Researcher: The target is a bacterial NIPSNAP domain-containing protein.

Target sequence: MPVVSQVNEPIHELRIYEIFKNNKEAFHERFRDHAARIMKTYGFKIVAIWESEQPNRTEFVYLLEWPDKKTLDDSWAKFKADKEWIEIKKQMAAKHGELVGEIQDRVLYLKDYSPSKSLLVNR

Starting minibinder: NVFEGAGRDGLDRSERERALAAVREVRARHDSADVRRALRLLRRIARAGSEEEAERLTRELRRVVRRVDRAHGLDLDIAAELYSLLSNV

Predicted starting complex, target first:
Amino acid sequence: MPVVSQVNEPIHELRIYEIFKNNKEAFHERFRDHAARIMKTYGFKIVAIWESEQPNRTEFVYLLEWPDKKTLDDSWAKFKADKEWIEIKKQMAAKHGELVGEIQDRVLYLKDYSPSKSLLVNR
Amino acid sequence: NVFEGAGRDGLDRSERERALAAVREVRARHDSADVRRALRLLRRIARAGSEEEAERLTRELRRVVRRVDRAHGLDLDIAAELYSLLSNV
């Protein structure tokens, strides 16, 4: 069973997206120039963004910090329903085809022996 | 804004209806085993008993749609609809 954070402790969400060498620049453009700013209007707090390289797979990885699971769920629902974001996804898919393959998502709870209690300082 | 219990990687009712319409248009041109599997997955997503089940089935639907696209080449507007629905980012 997962251990739920105590009151006043944030939770984290790690998202791992398969992206494709042939059009990853379009994915990065969509995320950098559009998704990130729209996410911010719905309370997303991005801790870090990475690209992972492997012989047969490129991954886009980002870590979010949330005050609780309810906020996570509510913010994602609002972001997914955002009309500007829906239109951008459709236009970019029409232009570039598939930008995202497999998606993995993990909700994470810091352990009391973690060096840090929060990963998003002063933000 | 109404929160729907489909999960962040799943399809809410409106998204499922759009996906169903798109896959039915694919079936009209390519009635293959994978297209029929996509339709079955959409019905199962609609009846899922948990967000976890709905999200798992949606991941499988994404894989099936990719196979259909590779096998038949989806029309651009159908592909745009399906790929935009199947990725939350």

Every structure and binding outcome here is a computed prediction, not a measurement.

How does the binder mutant G73E+N88D+V89A fare?

Modeller: It scores below the start, which remains the working design. Binder Val89 sits among the target's Tyr17, Phe31, Met39, Trp76, Phe79 and Trp85; alanine reaches only part of that hydrophobic pocket. Asp88 trades hydrogen bonds to target Arg15 and Tyr17 for an Arg15 salt bridge, while Glu73 makes no contact. Underfilling the pocket is a plausible cause.

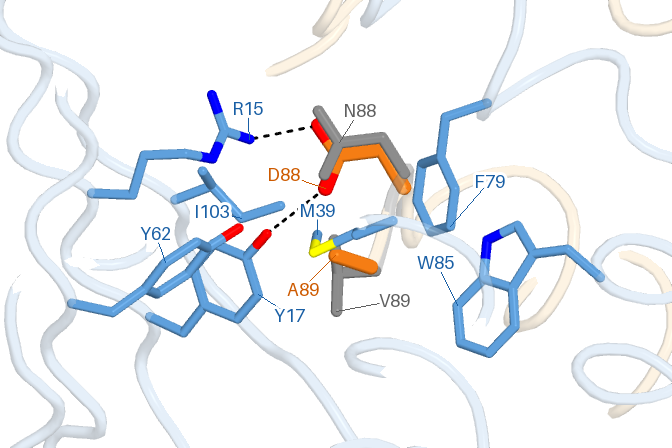
V89A and N88D near target Arg15, Tyr17, Met39 and Phe79, with old side chains gray, new ones orange and target residues blue. The close-ups each come from a single predicted structure, whose polar contacts are dashed; the text goes by what most predictions agree on, which may be fewer bonds.

Researcher: What about R8F+R63Y?

Modeller: That scores far below the start. Binder loop residue Arg8 forms salt bridges with target Glu13, Asp73 and Asp105, and helical Arg63 with Glu102. Neither aromatic ring can replace that charge pairing or finds a snug alternative.

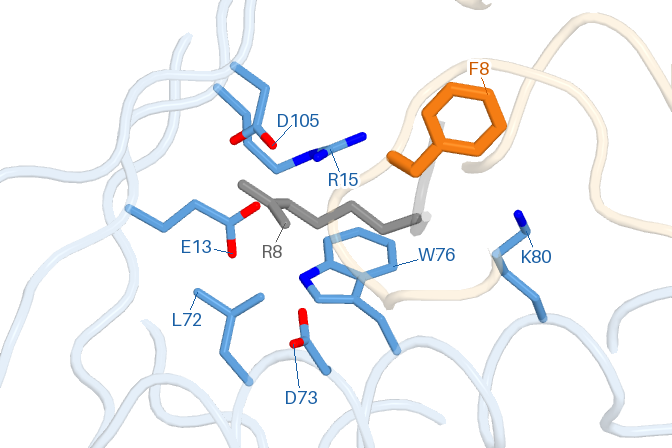
R8F with target Glu13, Asp73, Trp76 and Asp105.

Researcher: And N1S+L86E+N88F?

Modeller: It scores far below, with no reliable binding arrangement predicted. Of the original residues, only Asn88 touches the target, so bulky phenylalanine there is a suspect, though Glu86 could also disturb the binder's last helix.

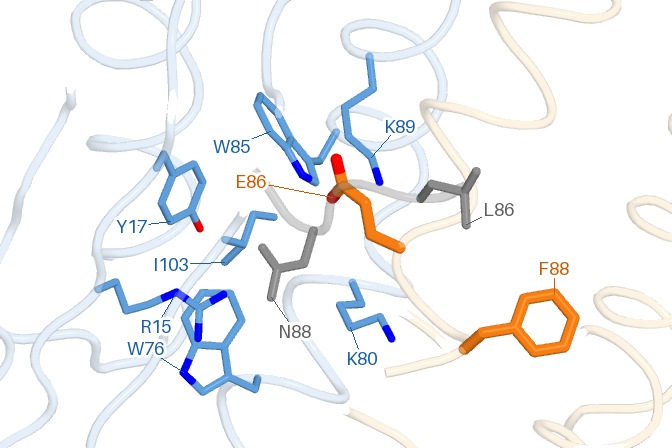
N88F and L86E, overlaid on the earlier pose, near target Arg15, Tyr17 and Trp76.

Researcher: What does L76R+N88P do?

Modeller: This mutant scores above the start and becomes the working design. Binder Leu76 only grazes target Ala94, whereas arginine hydrogen-bonds to its backbone. Pro88 gives up asparagine's side-chain hydrogen bonds but still rests against target Trp76 and Lys80, and may stiffen the tail beside Val89. Either replacement could be responsible.

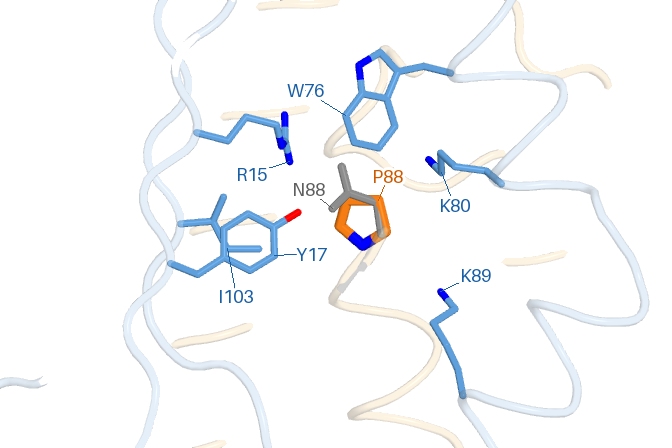
N88P with target Arg15, Tyr17, Trp76 and Lys80.

Researcher: How does R66Q+R76Q compare?

Modeller: It scores about level, so neither replacement is kept. Gln66 exchanges salt bridges with target Glu18 and Glu98 for hydrogen bonds to Glu98 and the Val100 backbone, and binder Arg70 picks up Glu98. Gln76 retains the bond to target Ala94. Neutral hydrogen-bond donors seem adequate at both positions.

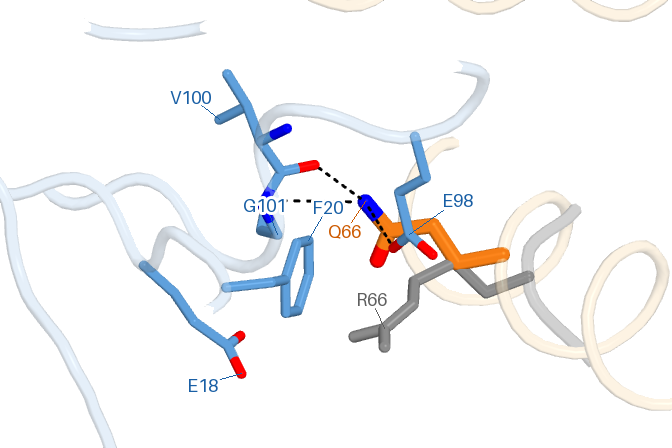
R66Q with target Glu18, Glu98 and Val100.

Researcher: And E15V+E81Q?

Modeller: The pair scores far below the working design. Glu15, in the binder's first helix, pairs with target Lys80, and Glu81, in its last, with Lys90. Both neutral replacements lose contact, suggesting that at least one lysine needs its acidic partner.

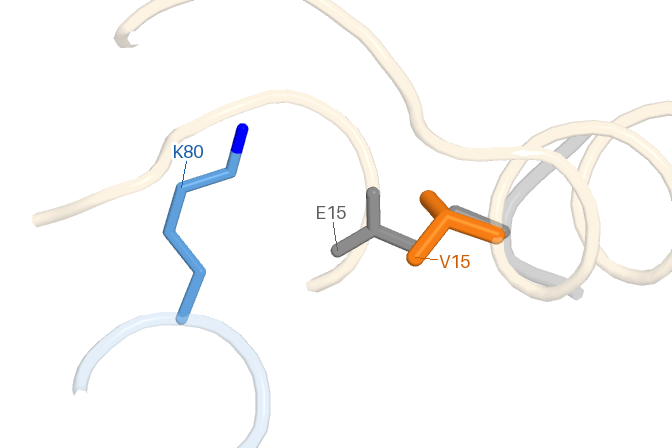
E15V beside target Lys80.

Researcher: What happens with F3L+E15F?

Modeller: It scores below the working design. Binder position 3 makes no lasting contact either way. Phe15 leans against target Ile86, but that hydrophobic contact apparently does not repay the lost Lys80 salt bridge.

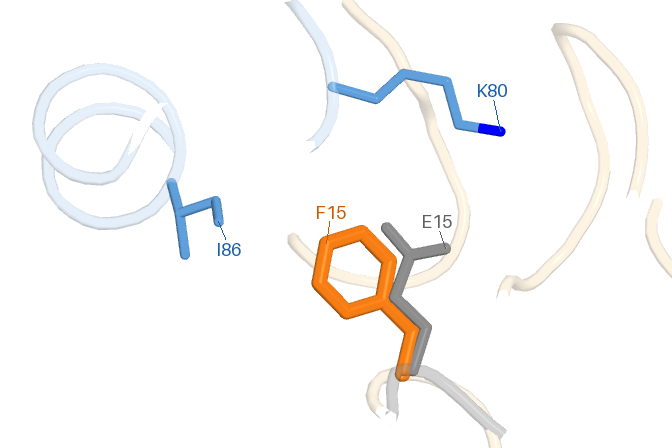
E15F with target Lys80 and Ile86.

Researcher: How about R62S+R76K+A80D?

Modeller: That scores far below. Ser62 and Lys76 lose the arginines' hydrogen bonds to the backbones of target Val100 and Ala94. Asp80 puts a charge where alanine lies against target Ala93 and Ala94, and binder Glu81 and Ser84 lose contacts with Lys90. The binder's last helix may no longer sit closely enough.

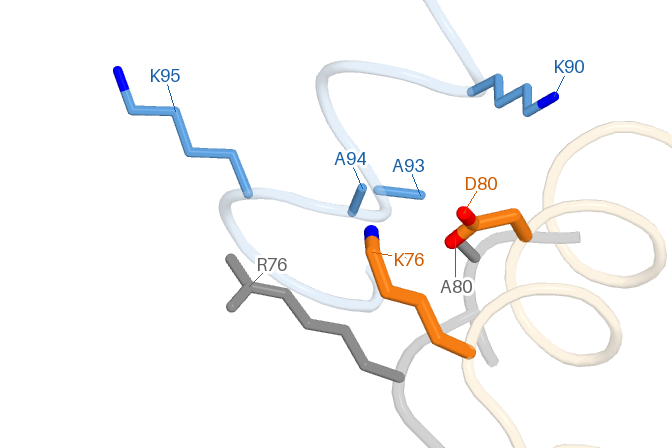
A80D and R76K with target Lys90, Ala93 and Ala94.

Researcher: Where does R66N+A80S land?

Modeller: Far below the working design. Asn66 hydrogen-bonds to target Glu98 but loses arginine's salt bridges. Ser80 bonds to the target's Lys90 backbone and loses Ala93. Since a neutral amide is tolerated at 66 in R66Q+R76Q, I suspect the polar group at 80, though asparagine's shorter reach could matter.

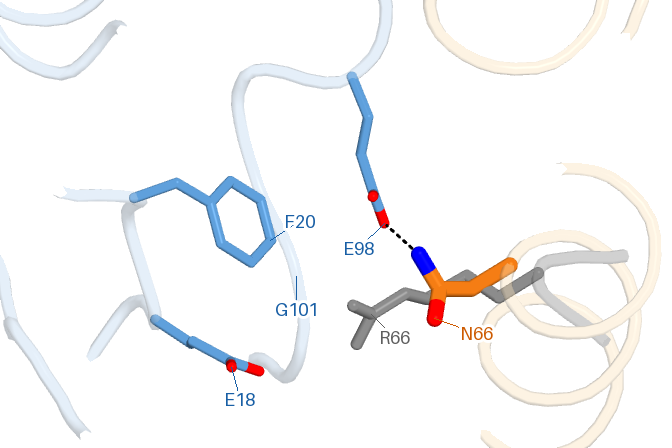
R66N with target Glu18, Phe20 and Glu98.

Researcher: What about R8G+E15K?

Modeller: It scores far below, and the prediction settles on no dependable complex. Glycine removes Arg8's side chain and probably loosens the binder loop, while Lys15 would bring a positive charge toward target Lys80.

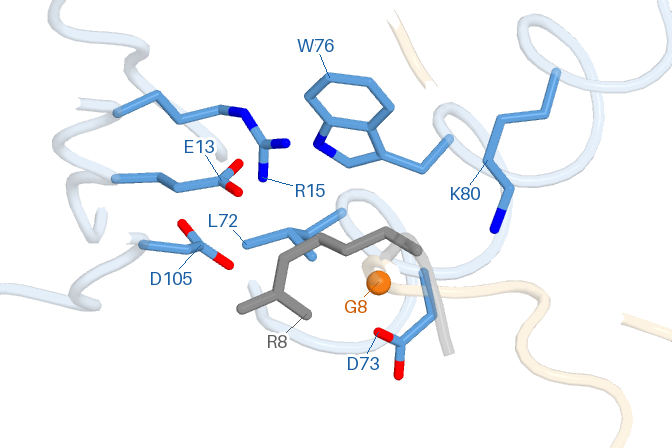
R8G with target Glu13, Asp73, Trp76 and Asp105.

Researcher: And F3W+D9E+R76E?

Modeller: This one scores far below the working design. Trp3 stays clear of the target, and Glu9 preserves aspartate's salt bridge to target Arg15, still near acidic Asp105. Glu76 touches target Ala94 but cannot donate arginine's hydrogen bond, and binder Arg8 loses a backbone bond to Lys80. These modest changes hardly explain so large a drop.

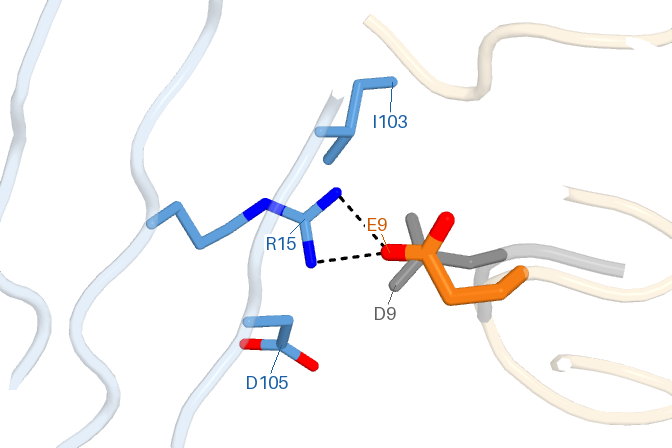
D9E with target Arg15, Ile103 and Asp105.

Researcher: How does F3V+S84D do?

Modeller: It scores far below, without a trustworthy docked structure. Binder Phe3 has no lasting target contact, but Ser84 fits against target Lys89 and Lys90. Aspartate might seem suited to lysines, yet this spot may be too tight for a larger, charged group.

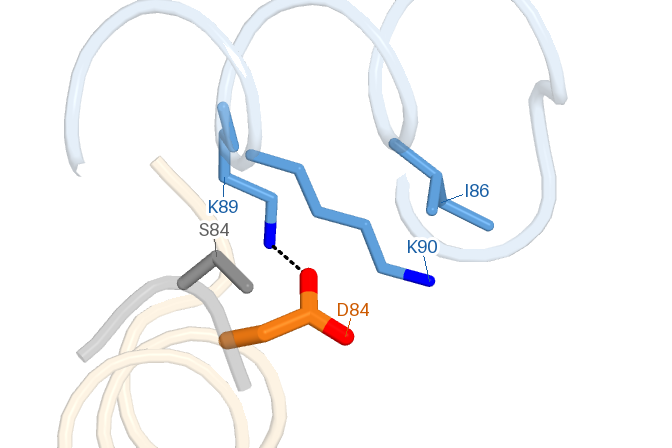
S84D with target Ile86, Lys89 and Lys90.

Researcher: What of R18M+R63I?

Modeller: The score is essentially unchanged, and the working design stays. Met18 removes a positive charge near target Lys90, while Ile63 loses the salt bridge to target Glu102. The effects may cancel, or both may be small.

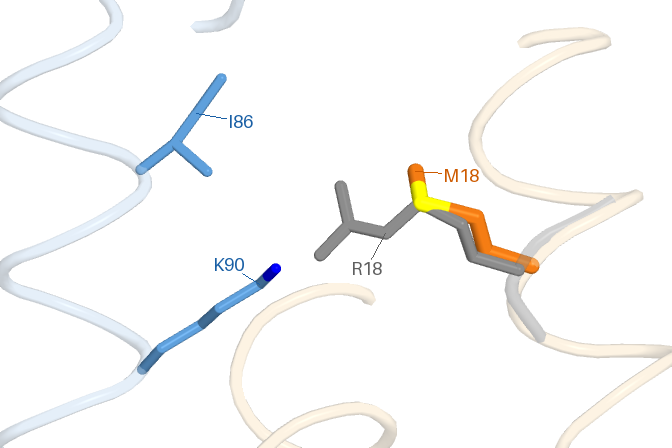
R18M with target Ile86 and Lys90.

Researcher: And R59H+R66Q+Y83F?

Modeller: It scores below the working design. His59 presses against target Ile103, which arginine only brushes. Gln66 again substitutes hydrogen bonds for salt bridges, and Phe83 keeps tyrosine's contact with target Glu98. Binder Arg63 loses its Glu102 salt bridge, but no single cause stands out.

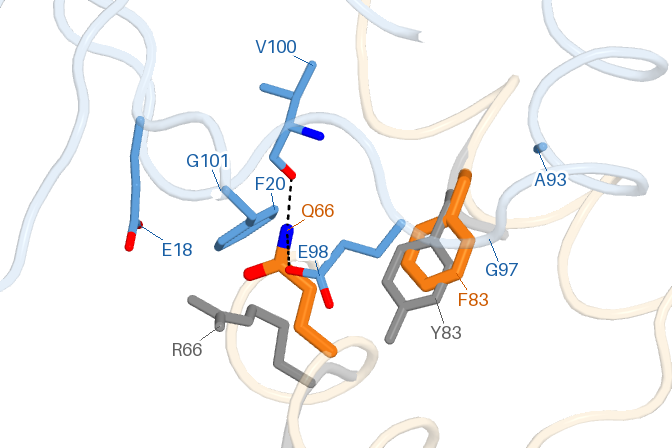
R66Q and Y83F with target Glu18, Glu98 and Val100.

Researcher: What does R8P+D12N give?

Modeller: It scores above the working design and takes its place. Pro8 abandons all of arginine's salt bridges but keeps contact with target Trp76 and the backbone bond to Lys80. It also removes a positive charge near target Arg15 and Lys69. Asn12, like the aspartate it replaces, makes no contact. So Arg8's salt bridges are dispensable here, and loop shape may matter more, with proline perhaps holding a form that glycine and phenylalanine do not.

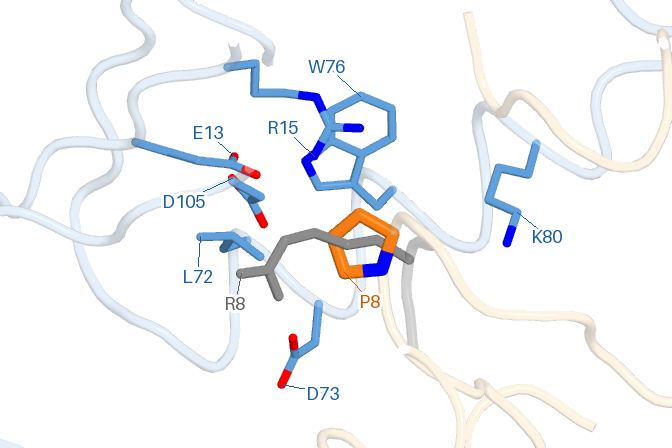
R8P with target Glu13, Arg15, Trp76 and Lys80.

Researcher: How about R59A+Y83F+L85A?

Modeller: This scores above the working design, and all three replacements carry forward. Phe83, lacking tyrosine's hydroxyl, lies against target Gly97 as well as Glu98. Ala59 drops a glancing contact with target Ile103, and position 85 has no target contact before or after. The alanines may favor the binder's helices. Y83F also appears in a lower-scoring mutant, so it cannot take the credit alone.

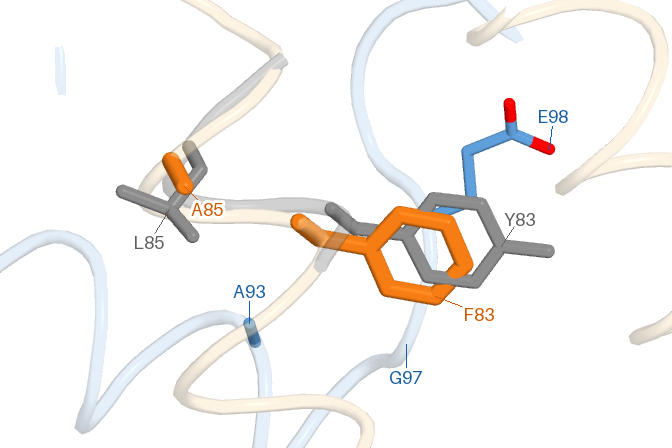
Y83F and L85A near target Ala93, Gly97 and Glu98.

Researcher: And R18P+R66A?

Modeller: It scores on a par with the working design and is not adopted. Pro18 removes the like charge near target Lys90. Ala66 loses salt bridges to target Glu98 and Glu102, and binder Arg63 also lets go of Glu102. Unless Pro18 compensates, these charge pairs contribute little.

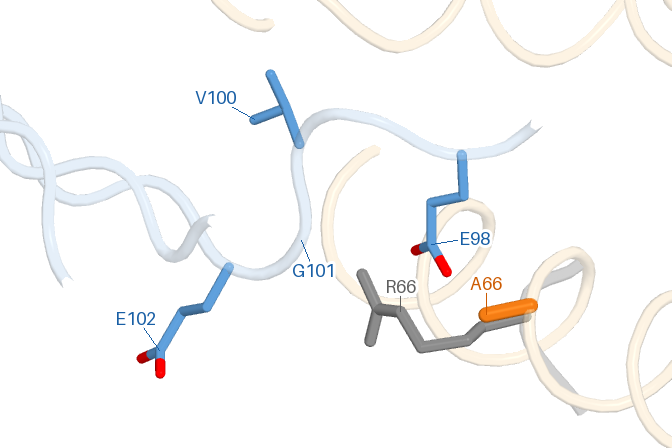
R66A with target Glu98, Gly101 and Glu102.

Researcher: What happens with A80G+F83I+P88F?

Modeller: The mutant scores far below the working design. Gly80 only skims target Lys90, Ala93 and Ala94, and may weaken the binder helix. Ile83 keeps the ring's contacts and adds target Ala93. Phe88 loses proline's contacts with target Trp76 and Ile103. Both mutants carrying Phe88 fare badly, suggesting a poor fit, though neither isolates it.

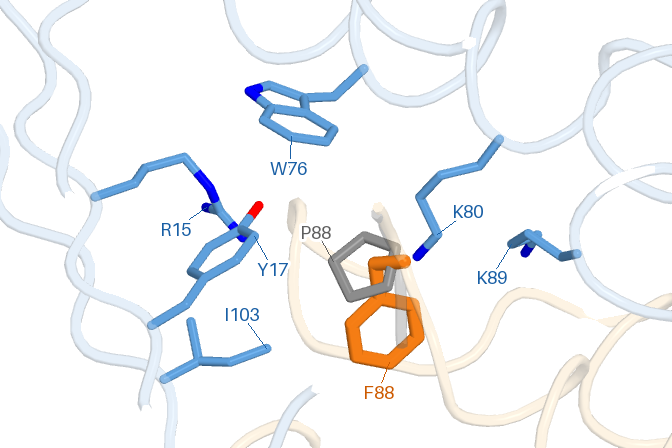
P88F with target Trp76, Lys80 and Ile103.

Researcher: And R66F+F83I?

Modeller: That scores below the working design. Phe66 touches target Glu98 without forming salt bridges, and Ile83 again meets target Ala93, Gly97 and Glu98. Since alanine is tolerated at 66, lost charge seems an insufficient explanation. An aromatic ring may suit that acidic patch poorly, or branched isoleucine may suit the binder helix poorly.

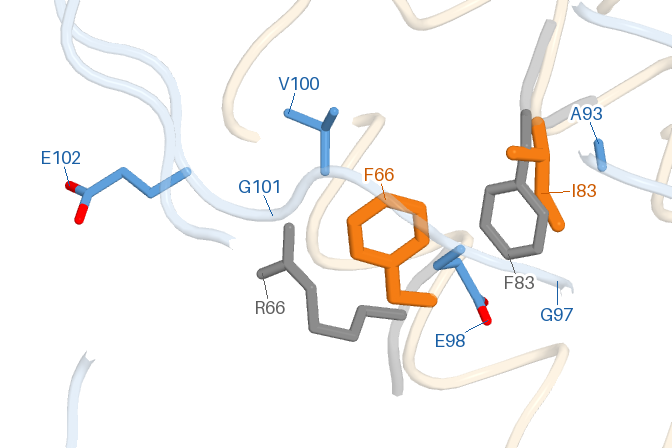
R66F and F83I with target Ala93, Gly97, Glu98 and Glu102.

Researcher: Which design comes out best overall?

Modeller: The one carrying R8P+D12N+R59A+L76R+Y83F+L85A+N88P. It scores far above the start, with a confidently predicted interface.

Final sequence: NVFEGAGPDGLNRSERERALAAVREVRARHDSADVRRALRLLRRIARAGSEEEAERLTAELRRVVRRVDRAHGLDRDIAAELFSALSPV

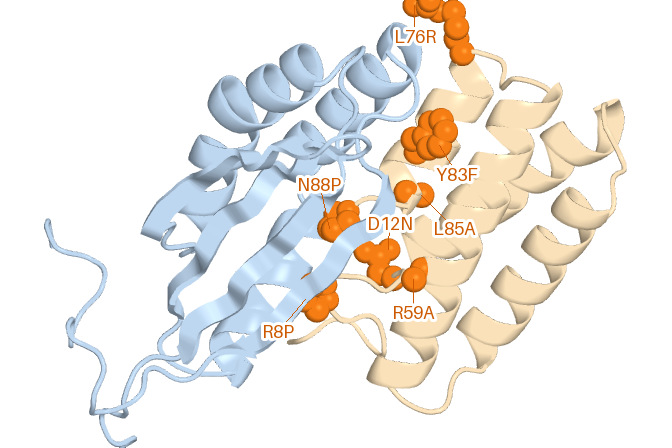
The whole final complex, target pale blue and binder pale orange, with side chains that differ from the start as orange spheres.

Researcher: What does this target want from a binder?

Modeller: The predictions favor a hydrophobic anchor, binder Val89, in the pocket lined by target Tyr17, Phe27, Phe31, Met39, Trp76, Phe79 and Trp85. Compact, rigid prolines at binder positions 8 and 88 suit the surface around target Trp76 and Lys80. Along the binder's last helix, they favor small Ala80 and Ser84 against the target helix spanning Lys89 to Ala94, Phe83 over target Gly97 and Glu98, and a long polar side chain at 76. Binder Glu15 and Glu81 should stay acidic for target Lys80 and Lys90, and Asp9 pairs with target Arg15. The salt bridges from binder Arg63 and Arg66 look more negotiable.

Because the replacements come in groups, the cautions are inferences. The predictions disfavor shrinking Val89, phenylalanine at 8 or 88, glycine at 8 or 80, polar groups at 80, aspartate at 84, and removing or reversing the charge at 15.